Designing a nanobody against pantoate--beta-alanine ligase

Target, pantoate--beta-alanine ligase (AMP-forming) from unclassified Acidobacteriota: MVCPPVREADGLALSSRNVYLNAEERKAAIVLYRALEATRSELAAGVRDALQLQAVLQRTLGAERRARVDYAEVVDAESFEPVMRVSKPCYVLLAVFIGKTRLIDNLYIEPQSPGSEDLVFHF

Starting nanobody, numbered sequentially rather than by an antibody scheme: EVQLVESGGGLVQAGESLRLSCAASGSILSVSKVGWYRQPPGKQREGVAAIFVSDIIIYAESVKGRFAISKANAKNTVYLQMNSLRPEDTAVYYCKVTYRGVDYWGQGTQVTVSS

Here is the predicted structure of the unmutated complex.
């Protein structure tokens, strides 16, 4: 089983880099978690196309003026290659600048059982 | 053209450690996805560990806590530290670098773990 990130109460992934965020940047940093939650909501609604999920990630992250996306991908958990469609265990991987600070986050997604349309999300 | 040369494989007993190295031609690792893959006897090649361009690191579930991938960009080298080796880790291990959308593979190094 994949170990999810340790998170602060508002969802921000715990990282030593968080100490470099000023108060405004700390508020802005939650956008990474919000982007992962938006992706979960799309998957729960039946979206499986990776380009559509990428668009959700970019739209959510882009709504935060202090955020600049460095990397956002959906990759297969076994091959580590980008996927076209979510159907097997995969990761959503984020790297985002908040001001000058580069933050990372991820979401592990797997079918409840092989071939199942039901997904389990590991924040 | 990128060339990759793996080294560090060998025969070890269960519970021992090995460190694999992958030397890349050219100064490309800071902008590349790098990873280790393995092909166990009679099985398909599978991912072991990767460092993405984002610097996020992912491991196969079967190796988490035992293996550590790293890179030294100044040395153009990717490493795989393999601790607490088990007979099921026996495989040919391959280095892979994805640079500018092109995958480059090493020729592989054999790791054999005896019980």
């Amino acid at each position: 089983m994949v170990c999810p990130p340790v998170r602060e109460a508002d969802g921000l992934a715990l990282s030593s880099r968080n100490v470099y965020l000023n108060a405004e940047e700390r508020k802005a940093a939650i956008v990474l978690y919000r982007a992962l939650e938006a992706t979960r909501s799309e998957l729960a609604a039946g979206v499986r196309d990776a380009l559509q999920l990428q668009a959700v990630l970019q739209r959510t992250l882009g709504a935060e003026r202090r955020a600049r996306v460095d990397y956002a991908e959906v990759v297969d958990a076994e091959s580590f290659e980008p996927v076209m469609r979510v159907s097997k265990p995969c990761y959503v991987l984020l790297a985002v600048f908040i001001g000058k600070t580069r933050l990372i986050d991820n979401l592990y997604i797997e079918p409840q059982s092989p071939g199942s349309e039901d997904l389990v999300f590991h924040f | 053209e990128v060339q990759l040369v793996e080294s560090g494989g060998g025969l070890v007993q269960a519970g021992e450690s090995l460190r694999l190295s992958c030397a890349a031609s050219g100064s490309i690792l800071s902008v590349s996805k790098v990873g280790w893959y393995r092909q166990p006897p009679g099985k398909q090649r599978e991912g072991v560990a990767a460092i993405f361009v984002s610097d996020i690191i992912i491991y196969a579930e079967s190796v988490k806590g035992r293996f550590a991938i790293s890179k030294a960009n100044a040395k153009n080298t990717v490493y795989l530290q393999m601790n607490s080796l088990r007979p099921e880790d026996t495989a040919v291990y391959y280095c892979k670098v994805t640079y500018r959308g092109v995958d480059y593979w090493g020729q592989g190094t054999q790791v054999t773990v005896s019980s």

All structures and outcomes here are computed predictions, and none has been confirmed by experiment.

1. Compare the Val53→Tyr/Ile58→Leu variant, altered in CDR2, with the starting design: which is predicted to bind more tightly? Result: The variant, which becomes the best design so far. Binder Leu58 rests against target Phe80, Tyr91 and Leu93, as isoleucine does, while position 53 trades a glancing contact with target Arg102 for one with Tyr71. Nearby, binder Ile56 gains target Tyr71 and loses Ile104. A better hydrophobic fit is plausible, but neither replacement can be credited alone.

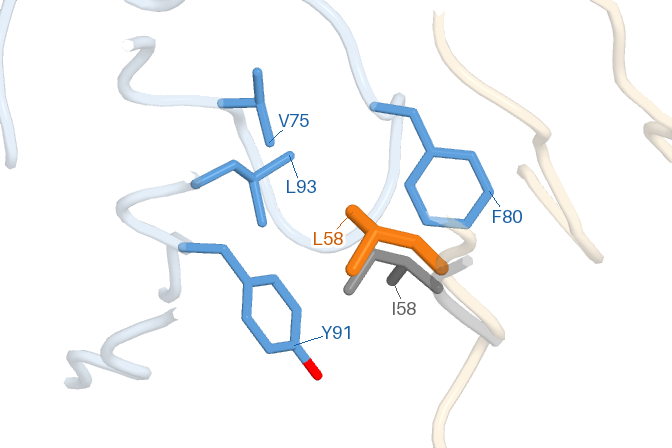
Binder Ile58→Leu, with the old side chain gray, the new one orange, and target Val75, Phe80, Tyr91 and Leu93 blue. In every panel, a dashed line is a polar contact in that particular model; a bond that most other predictions lack is treated as absent in the text.

2. Choose one label for Ser54→Thr/Leu58→Tyr: beneficial, detrimental or neutral. Result: Strongly detrimental in the prediction. Beforehand, binder Ser54 touches target Tyr71 and hydrogen-bonds through its backbone to Arg102, while binder Leu58 lies against target Phe80, Tyr91 and Leu93. Tyrosine may be too bulky for that patch, but the variant cannot be placed reliably, and Thr54 may share the blame.

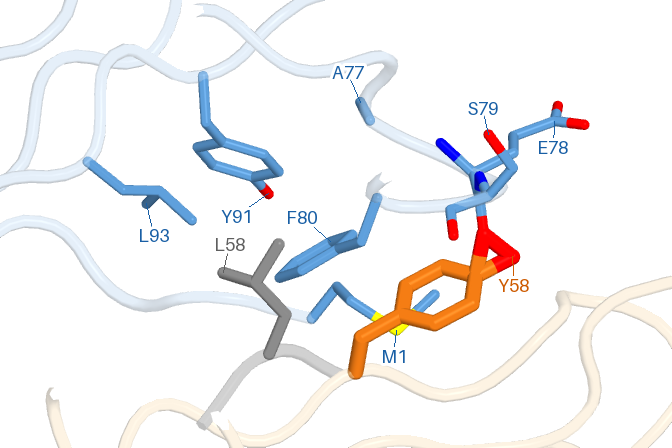
Binder Leu58→Tyr among target residues including Glu78, Phe80, Tyr91 and Leu93.

3. Does Asp55→Glu/Tyr59→Ile weaken the interaction with the target? Result: Yes, it is predicted to weaken it. In the best design so far, binder Asp55 forms a salt bridge with target Arg102, and binder Tyr59 only grazes target Phe80 and Tyr91. Glutamate keeps the charge but holds it farther out, which may suit the bridge less well. The new contacts are uncertain, and either replacement could be responsible.

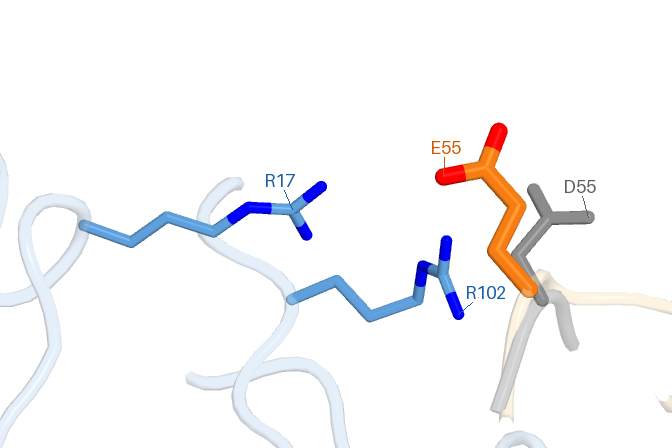
Binder Asp55→Glu, laid onto the earlier design's pose, with target Arg17 and Arg102.

4. Which is expected to bind more tightly, the Lys33→Arg/Leu58→Ile variant or the best design so far? Result: The best design so far, by a wide margin. Binder Lys33, in CDR1, hydrogen-bonds to the backbone of target Phe80 and pairs with Glu81; the variant has no dependable pose for comparison. Since the starting design accommodates Ile58, suspicion falls on arginine's broader charged group, although this step does not isolate it.

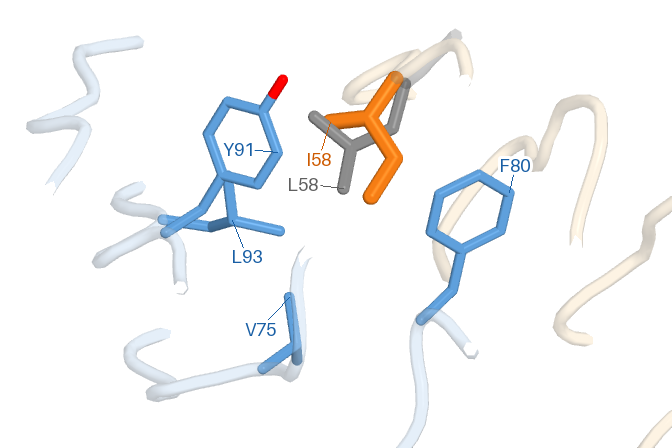
Binder Leu58→Ile beside target Val75, Phe80, Tyr91 and Leu93.

5. Is Phe52→Leu/Lys96→Arg beneficial, detrimental or neutral? Result: Detrimental to predicted binding. Binder Phe52, in CDR2, nestles among target Tyr71, Val75, Phe80 and Leu93, and binder Lys96, in CDR3, forms a salt bridge with target Glu81. Leucine may fill that aromatic and aliphatic site less fully, or arginine may disturb the bridge. The variant's placement is too uncertain to tell.

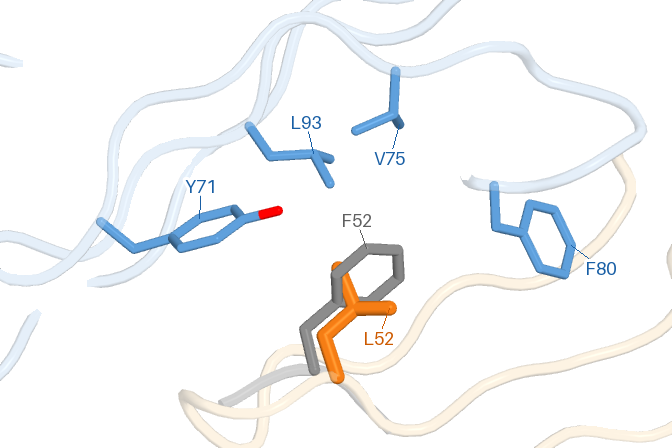
Binder Phe52→Leu with target Tyr71, Val75, Phe80 and Leu93.

6. Does Ala50→Leu/Leu58→Val weaken the interaction? Result: Yes, the computed interaction is much weaker. Binder Ala50 and Leu58, both in CDR2, share contact with target Phe80. Enlarging one while shrinking the other could crowd that ring and leave a gap near target Tyr91 and Leu93. This remains an inference, as no trustworthy arrangement emerges for the variant.

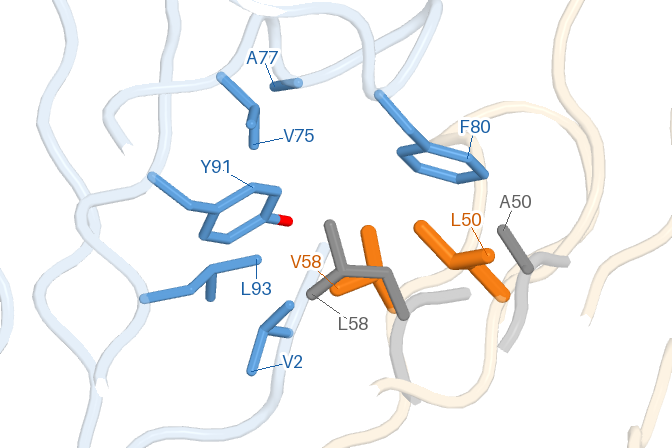
Binder Ala50→Leu/Leu58→Val near target Val75, Phe80, Tyr91 and Leu93.

7. Compare Ser54→Asp/Asp55→Glu with the best design so far: which is predicted to bind more tightly? Result: The best design so far does. Its Ser54 touches target Tyr71, and both its Ser54 backbone and its Asp55 side chain engage target Arg102. Extra negative charge near an arginine might seem attractive, but charge pairing also depends on geometry. Glu55 is shared with step 3, making it a suspect, though the variant's contacts are unresolved.

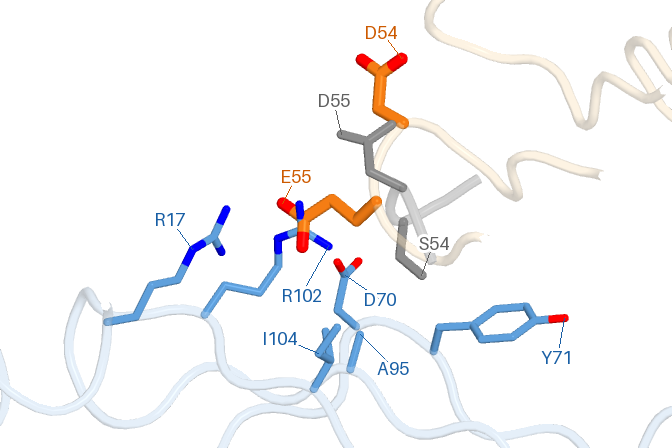
Binder Ser54→Asp/Asp55→Glu, overlaid on the earlier design's pose, with target Arg17, Asp70, Tyr71 and Arg102.

8. Choose one label for Leu58→Asn: beneficial, detrimental or neutral. Result: Detrimental, with a large predicted loss. Asparagine is close to leucine in size, but its amide needs hydrogen-bond partners, which the greasy surface of target Phe80, Tyr91 and Leu93 is unlikely to supply. The variant cannot be positioned with confidence, yet this lone replacement suggests that binder position 58 needs a hydrophobic side chain.

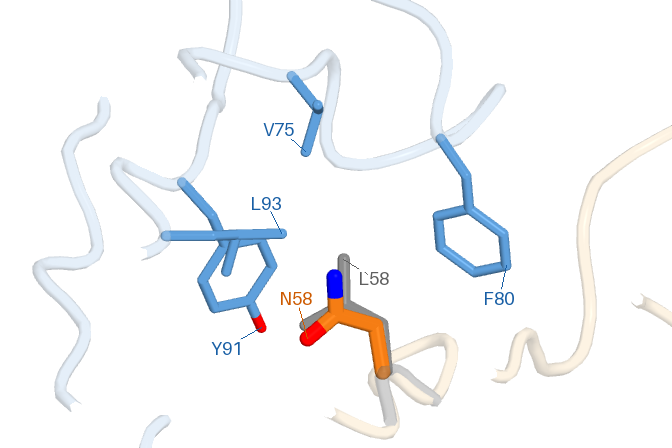
Binder Leu58→Asn, set onto the earlier design's pose, with target Val75, Phe80, Tyr91 and Leu93.

9. Does Ile56→Phe weaken the interaction? Result: No, the predicted interaction tightens greatly, and Phe56 is carried forward. At this CDR2 position, isoleucine touches target Tyr71, Leu93 and Ala95. Phenylalanine keeps Tyr71 and Leu93 and reaches target Val2, Ile104, Asp105 and Asn106, suggesting that its ring fills space isoleucine leaves open. Binder Asp55 also gains a hydrogen bond to target Tyr71 and contact with Ile104. Meanwhile, binder Phe52 loses target Tyr71, and binder Lys33 leaves target Phe80 and Glu81 to pair with Glu73.

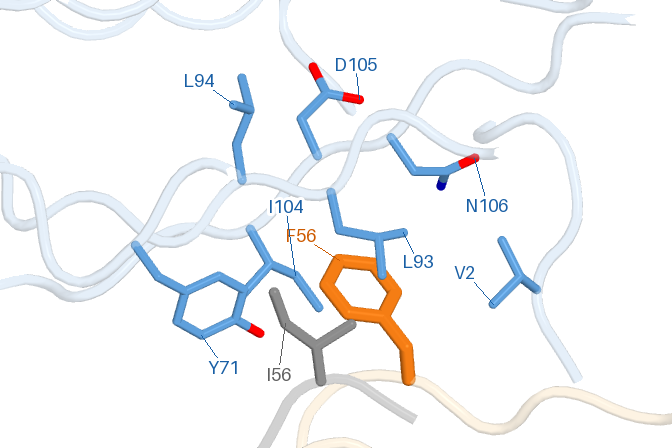
Binder Ile56→Phe with target Val2, Tyr71, Leu93, Ile104, Asp105 and Asn106.

10. Which is expected to bind more tightly, the Thr98→Lys variant or the best design so far? Result: Neither; they look equivalent, and Thr98 stays. This CDR3 threonine makes no lasting contact, whereas lysine forms a salt bridge with target Glu81. The added bridge may merely repay the cost of stripping water from the charges and restraining a flexible side chain.

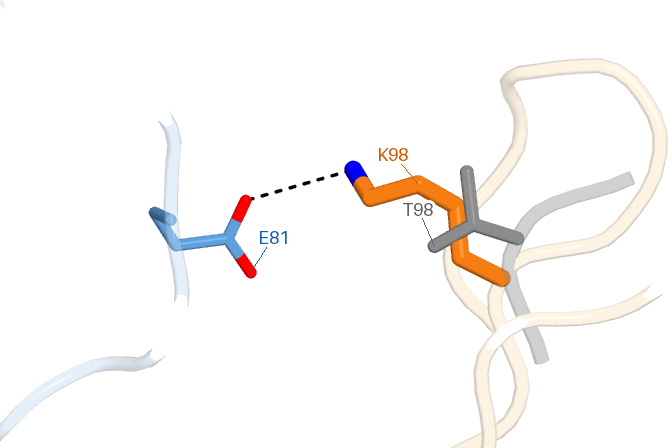
Binder Thr98→Lys and target Glu81.

11. Is Phe56→Leu beneficial, detrimental or neutral? Result: Severely detrimental, as modelled. The binder's ring spans target Val2, Tyr71, Leu93 and the strand from Ile104 to Asn106, and with leucine no reliable bound arrangement is found. Together with step 9, this suggests that hydrophobicity is not enough here: the site favors a broad, flat ring over either smaller branched side chain.

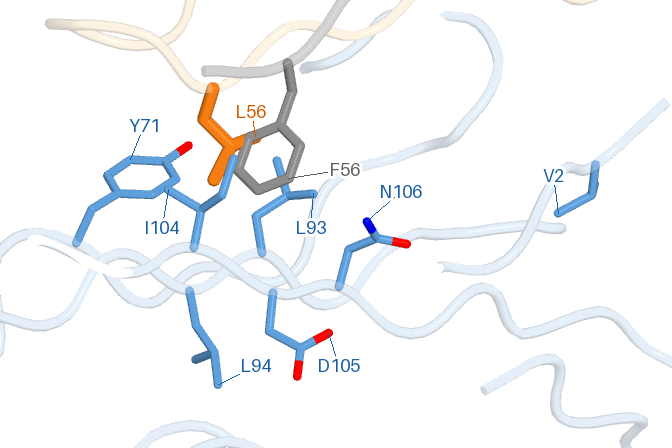
Binder Phe56→Leu among target Val2, Tyr71, Leu93, Ile104 and Asn106.

12. Does Ala50→Lys/Asp55→Thr weaken the interaction? Result: Yes, predicted binding weakens. Binder Lys50 keeps alanine's contact with target Phe80, adding a hydrogen bond to its backbone and a salt bridge with Glu81. Binder Thr55 retains target Tyr71 and Ile104 but lacks the salt bridge with Arg102, and the backbone bond between binder Ile57 and target Val2 disappears. The losses appear to outweigh the gains, though each replacement's share is unknown.

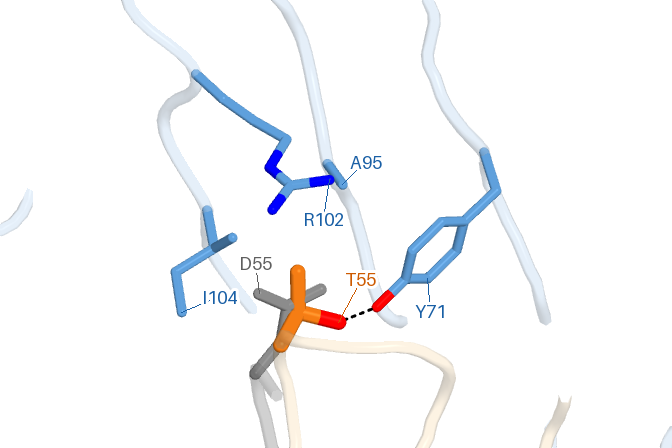
Binder Asp55→Thr with target Tyr71, Ala95, Arg102 and Ile104.

13. Compare Ser54→Glu/Phe56→Leu with the best design so far: which is predicted to bind more tightly? Result: The best design so far, by a long way. Binder position 54 has no stable contact as either residue. Leu56 retains only target Leu93 from the ring's broad footprint, and the hydrogen bonds from binder Asp55 to target Tyr71 and binder Ile57 to target Val2 are lost. Binder Asp55 does gain a salt bridge with target Arg17. Given step 11, Leu56 alone could explain the decline.

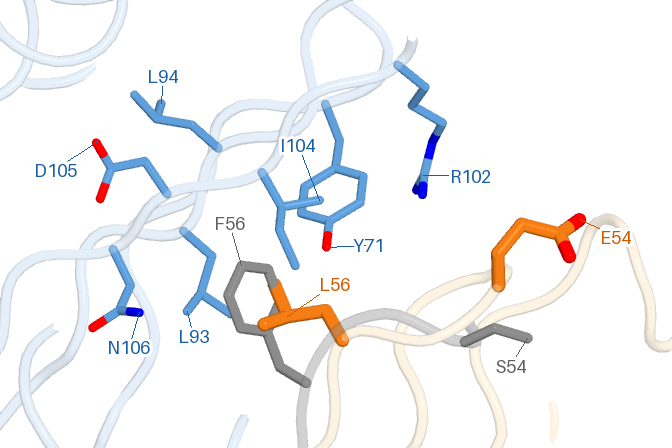
Binder Ser54→Glu/Phe56→Leu near target Tyr71, Leu93, Arg102 and Ile104.

14. Choose one label for Asp55→Ser/Ile57→Met: beneficial, detrimental or neutral. Result: Highly detrimental in the prediction. Binder Ser55 offers target Arg102 a hydrogen bond in place of a salt bridge and loses Tyr71. Binder Met57 lacks isoleucine's backbone bond to target Val2, and binder Phe56 loses Val2 too. Methionine has the same backbone groups, so the loss suggests that the replacements shift how CDR2 sits.

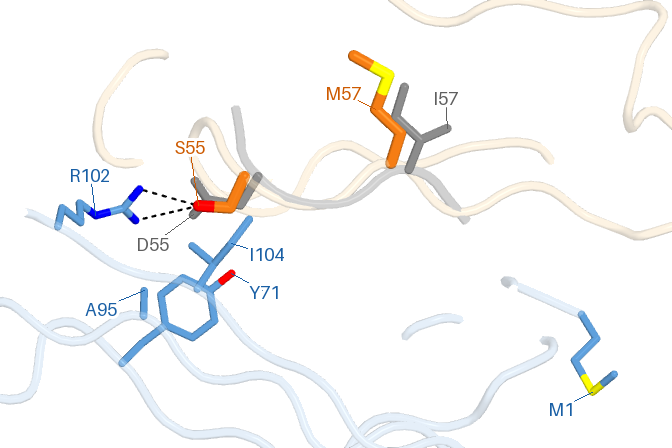
Binder Asp55→Ser/Ile57→Met with target Met1, Tyr71, Arg102 and Ile104.

15. Does Ser54→Glu/Leu58→Ile weaken the interaction? Result: No, the modelled interaction tightens, and both replacements are kept. Binder Glu54, like serine, has no steady partner, while Ile58 keeps leucine's contacts with target Phe80 and Tyr91 and gives up Val2. These contacts do not explain the gain. Both replacements appear in much poorer variants, in steps 4 and 13, so a losing pair need not condemn each member.

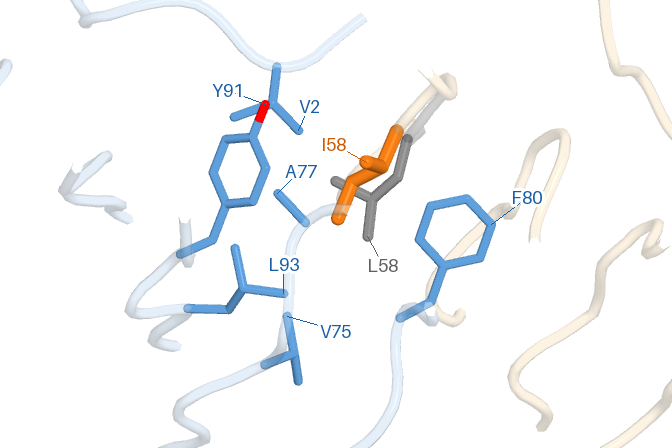
Binder Leu58→Ile with target Val2, Phe80, Tyr91 and Leu93.

16. Which is expected to bind more tightly, the Tyr53→Leu/Tyr59→Thr variant or the best design so far? Result: The best design so far, by a large margin. Binder Leu53 still touches target Tyr71, but Thr59 loses tyrosine's contact with target Met1, and binder Lys33 switches from target Glu73 to Glu81. Reduced aromatic surface at either position may be the cause.

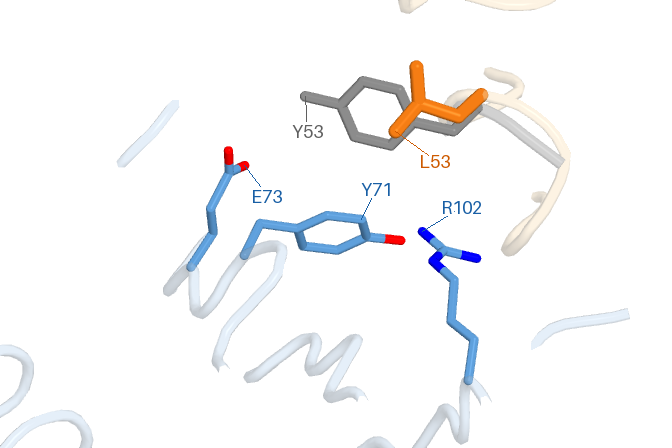
Binder Tyr53→Leu beside target Tyr71, Glu73 and Arg102.

17. Is Tyr53→Val/Phe56→Leu beneficial, detrimental or neutral? Result: Detrimental, with a steep fall in predicted binding. Binder Val53 keeps contact with target Tyr71. Binder Leu56 touches target Tyr71, Leu93 and Ile104 but misses Val2, Asp105 and Asn106, and binder Asp55 loses its hydrogen bond to target Tyr71. Removal of the Phe56 ring is again the likeliest cause, leaving valine's own effect unknown.

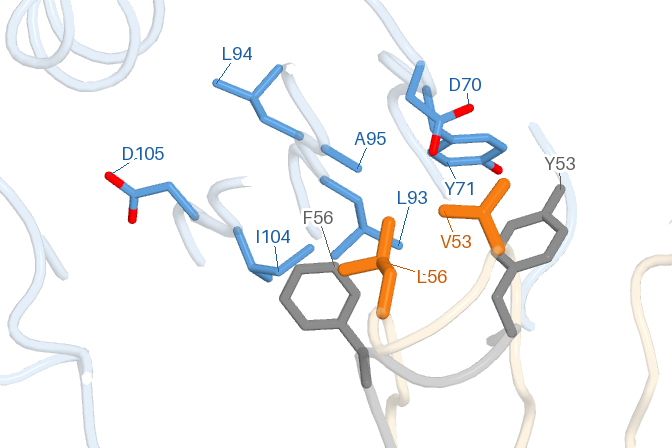
Binder Tyr53→Val/Phe56→Leu with target Tyr71, Leu93, Ile104 and Asp105.

The best design overall comes from step 15 and is predicted to bind far better than the start, with a confidently modelled interface. It carries Val53→Tyr/Ser54→Glu/Ile56→Phe, position 58 having returned to isoleucine.

Final sequence: EVQLVESGGGLVQAGESLRLSCAASGSILSVSKVGWYRQPPGKQREGVAAIFYEDFIIYAESVKGRFAISKANAKNTVYLQMNSLRPEDTAVYYCKVTYRGVDYWGQGTQVTVSS

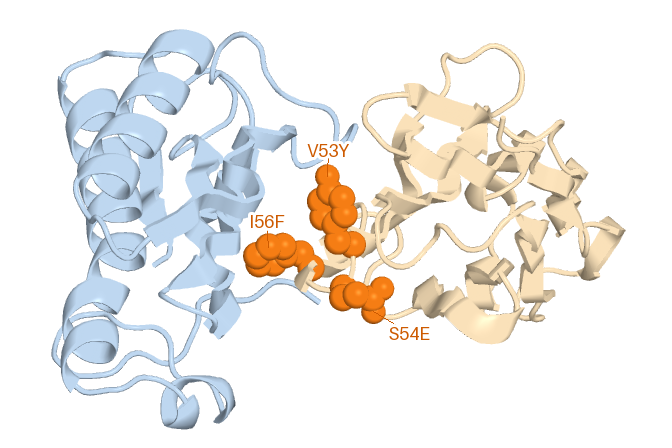
The whole final complex, with the target pale blue, the binder pale orange and the side chains that differ from the start as orange spheres.

The predictions favor a binder whose CDR2 covers the target's hydrophobic strands and the loop residue Phe80. The clearest preference is for phenylalanine at binder position 56, reaching across target Val2, Tyr71, Leu93 and Ile104 to Asn106. Binder position 58 suits leucine or isoleucine against target Phe80 and Tyr91. Evidence from paired replacements, which is less certain, favors keeping binder Asp55 for target Arg102 and Tyr71, a small residue at 50, and aromatic rings at 52, 53 and 59. The best design also retains the backbone bond from binder Ile57 to target Val2, and salt bridges from binder Lys33 and Lys96 to target Glu73 and Glu81, respectively.

The predictions argue against smaller aliphatic residues at binder position 56, a polar amide at 58 and, more tentatively, lengthening or neutralizing Asp55. Extra lysines that pair with target Glu81 bring no net gain in the variants tried. What this target appears to reward is close hydrophobic and aromatic fit that leaves the neighboring polar contacts intact.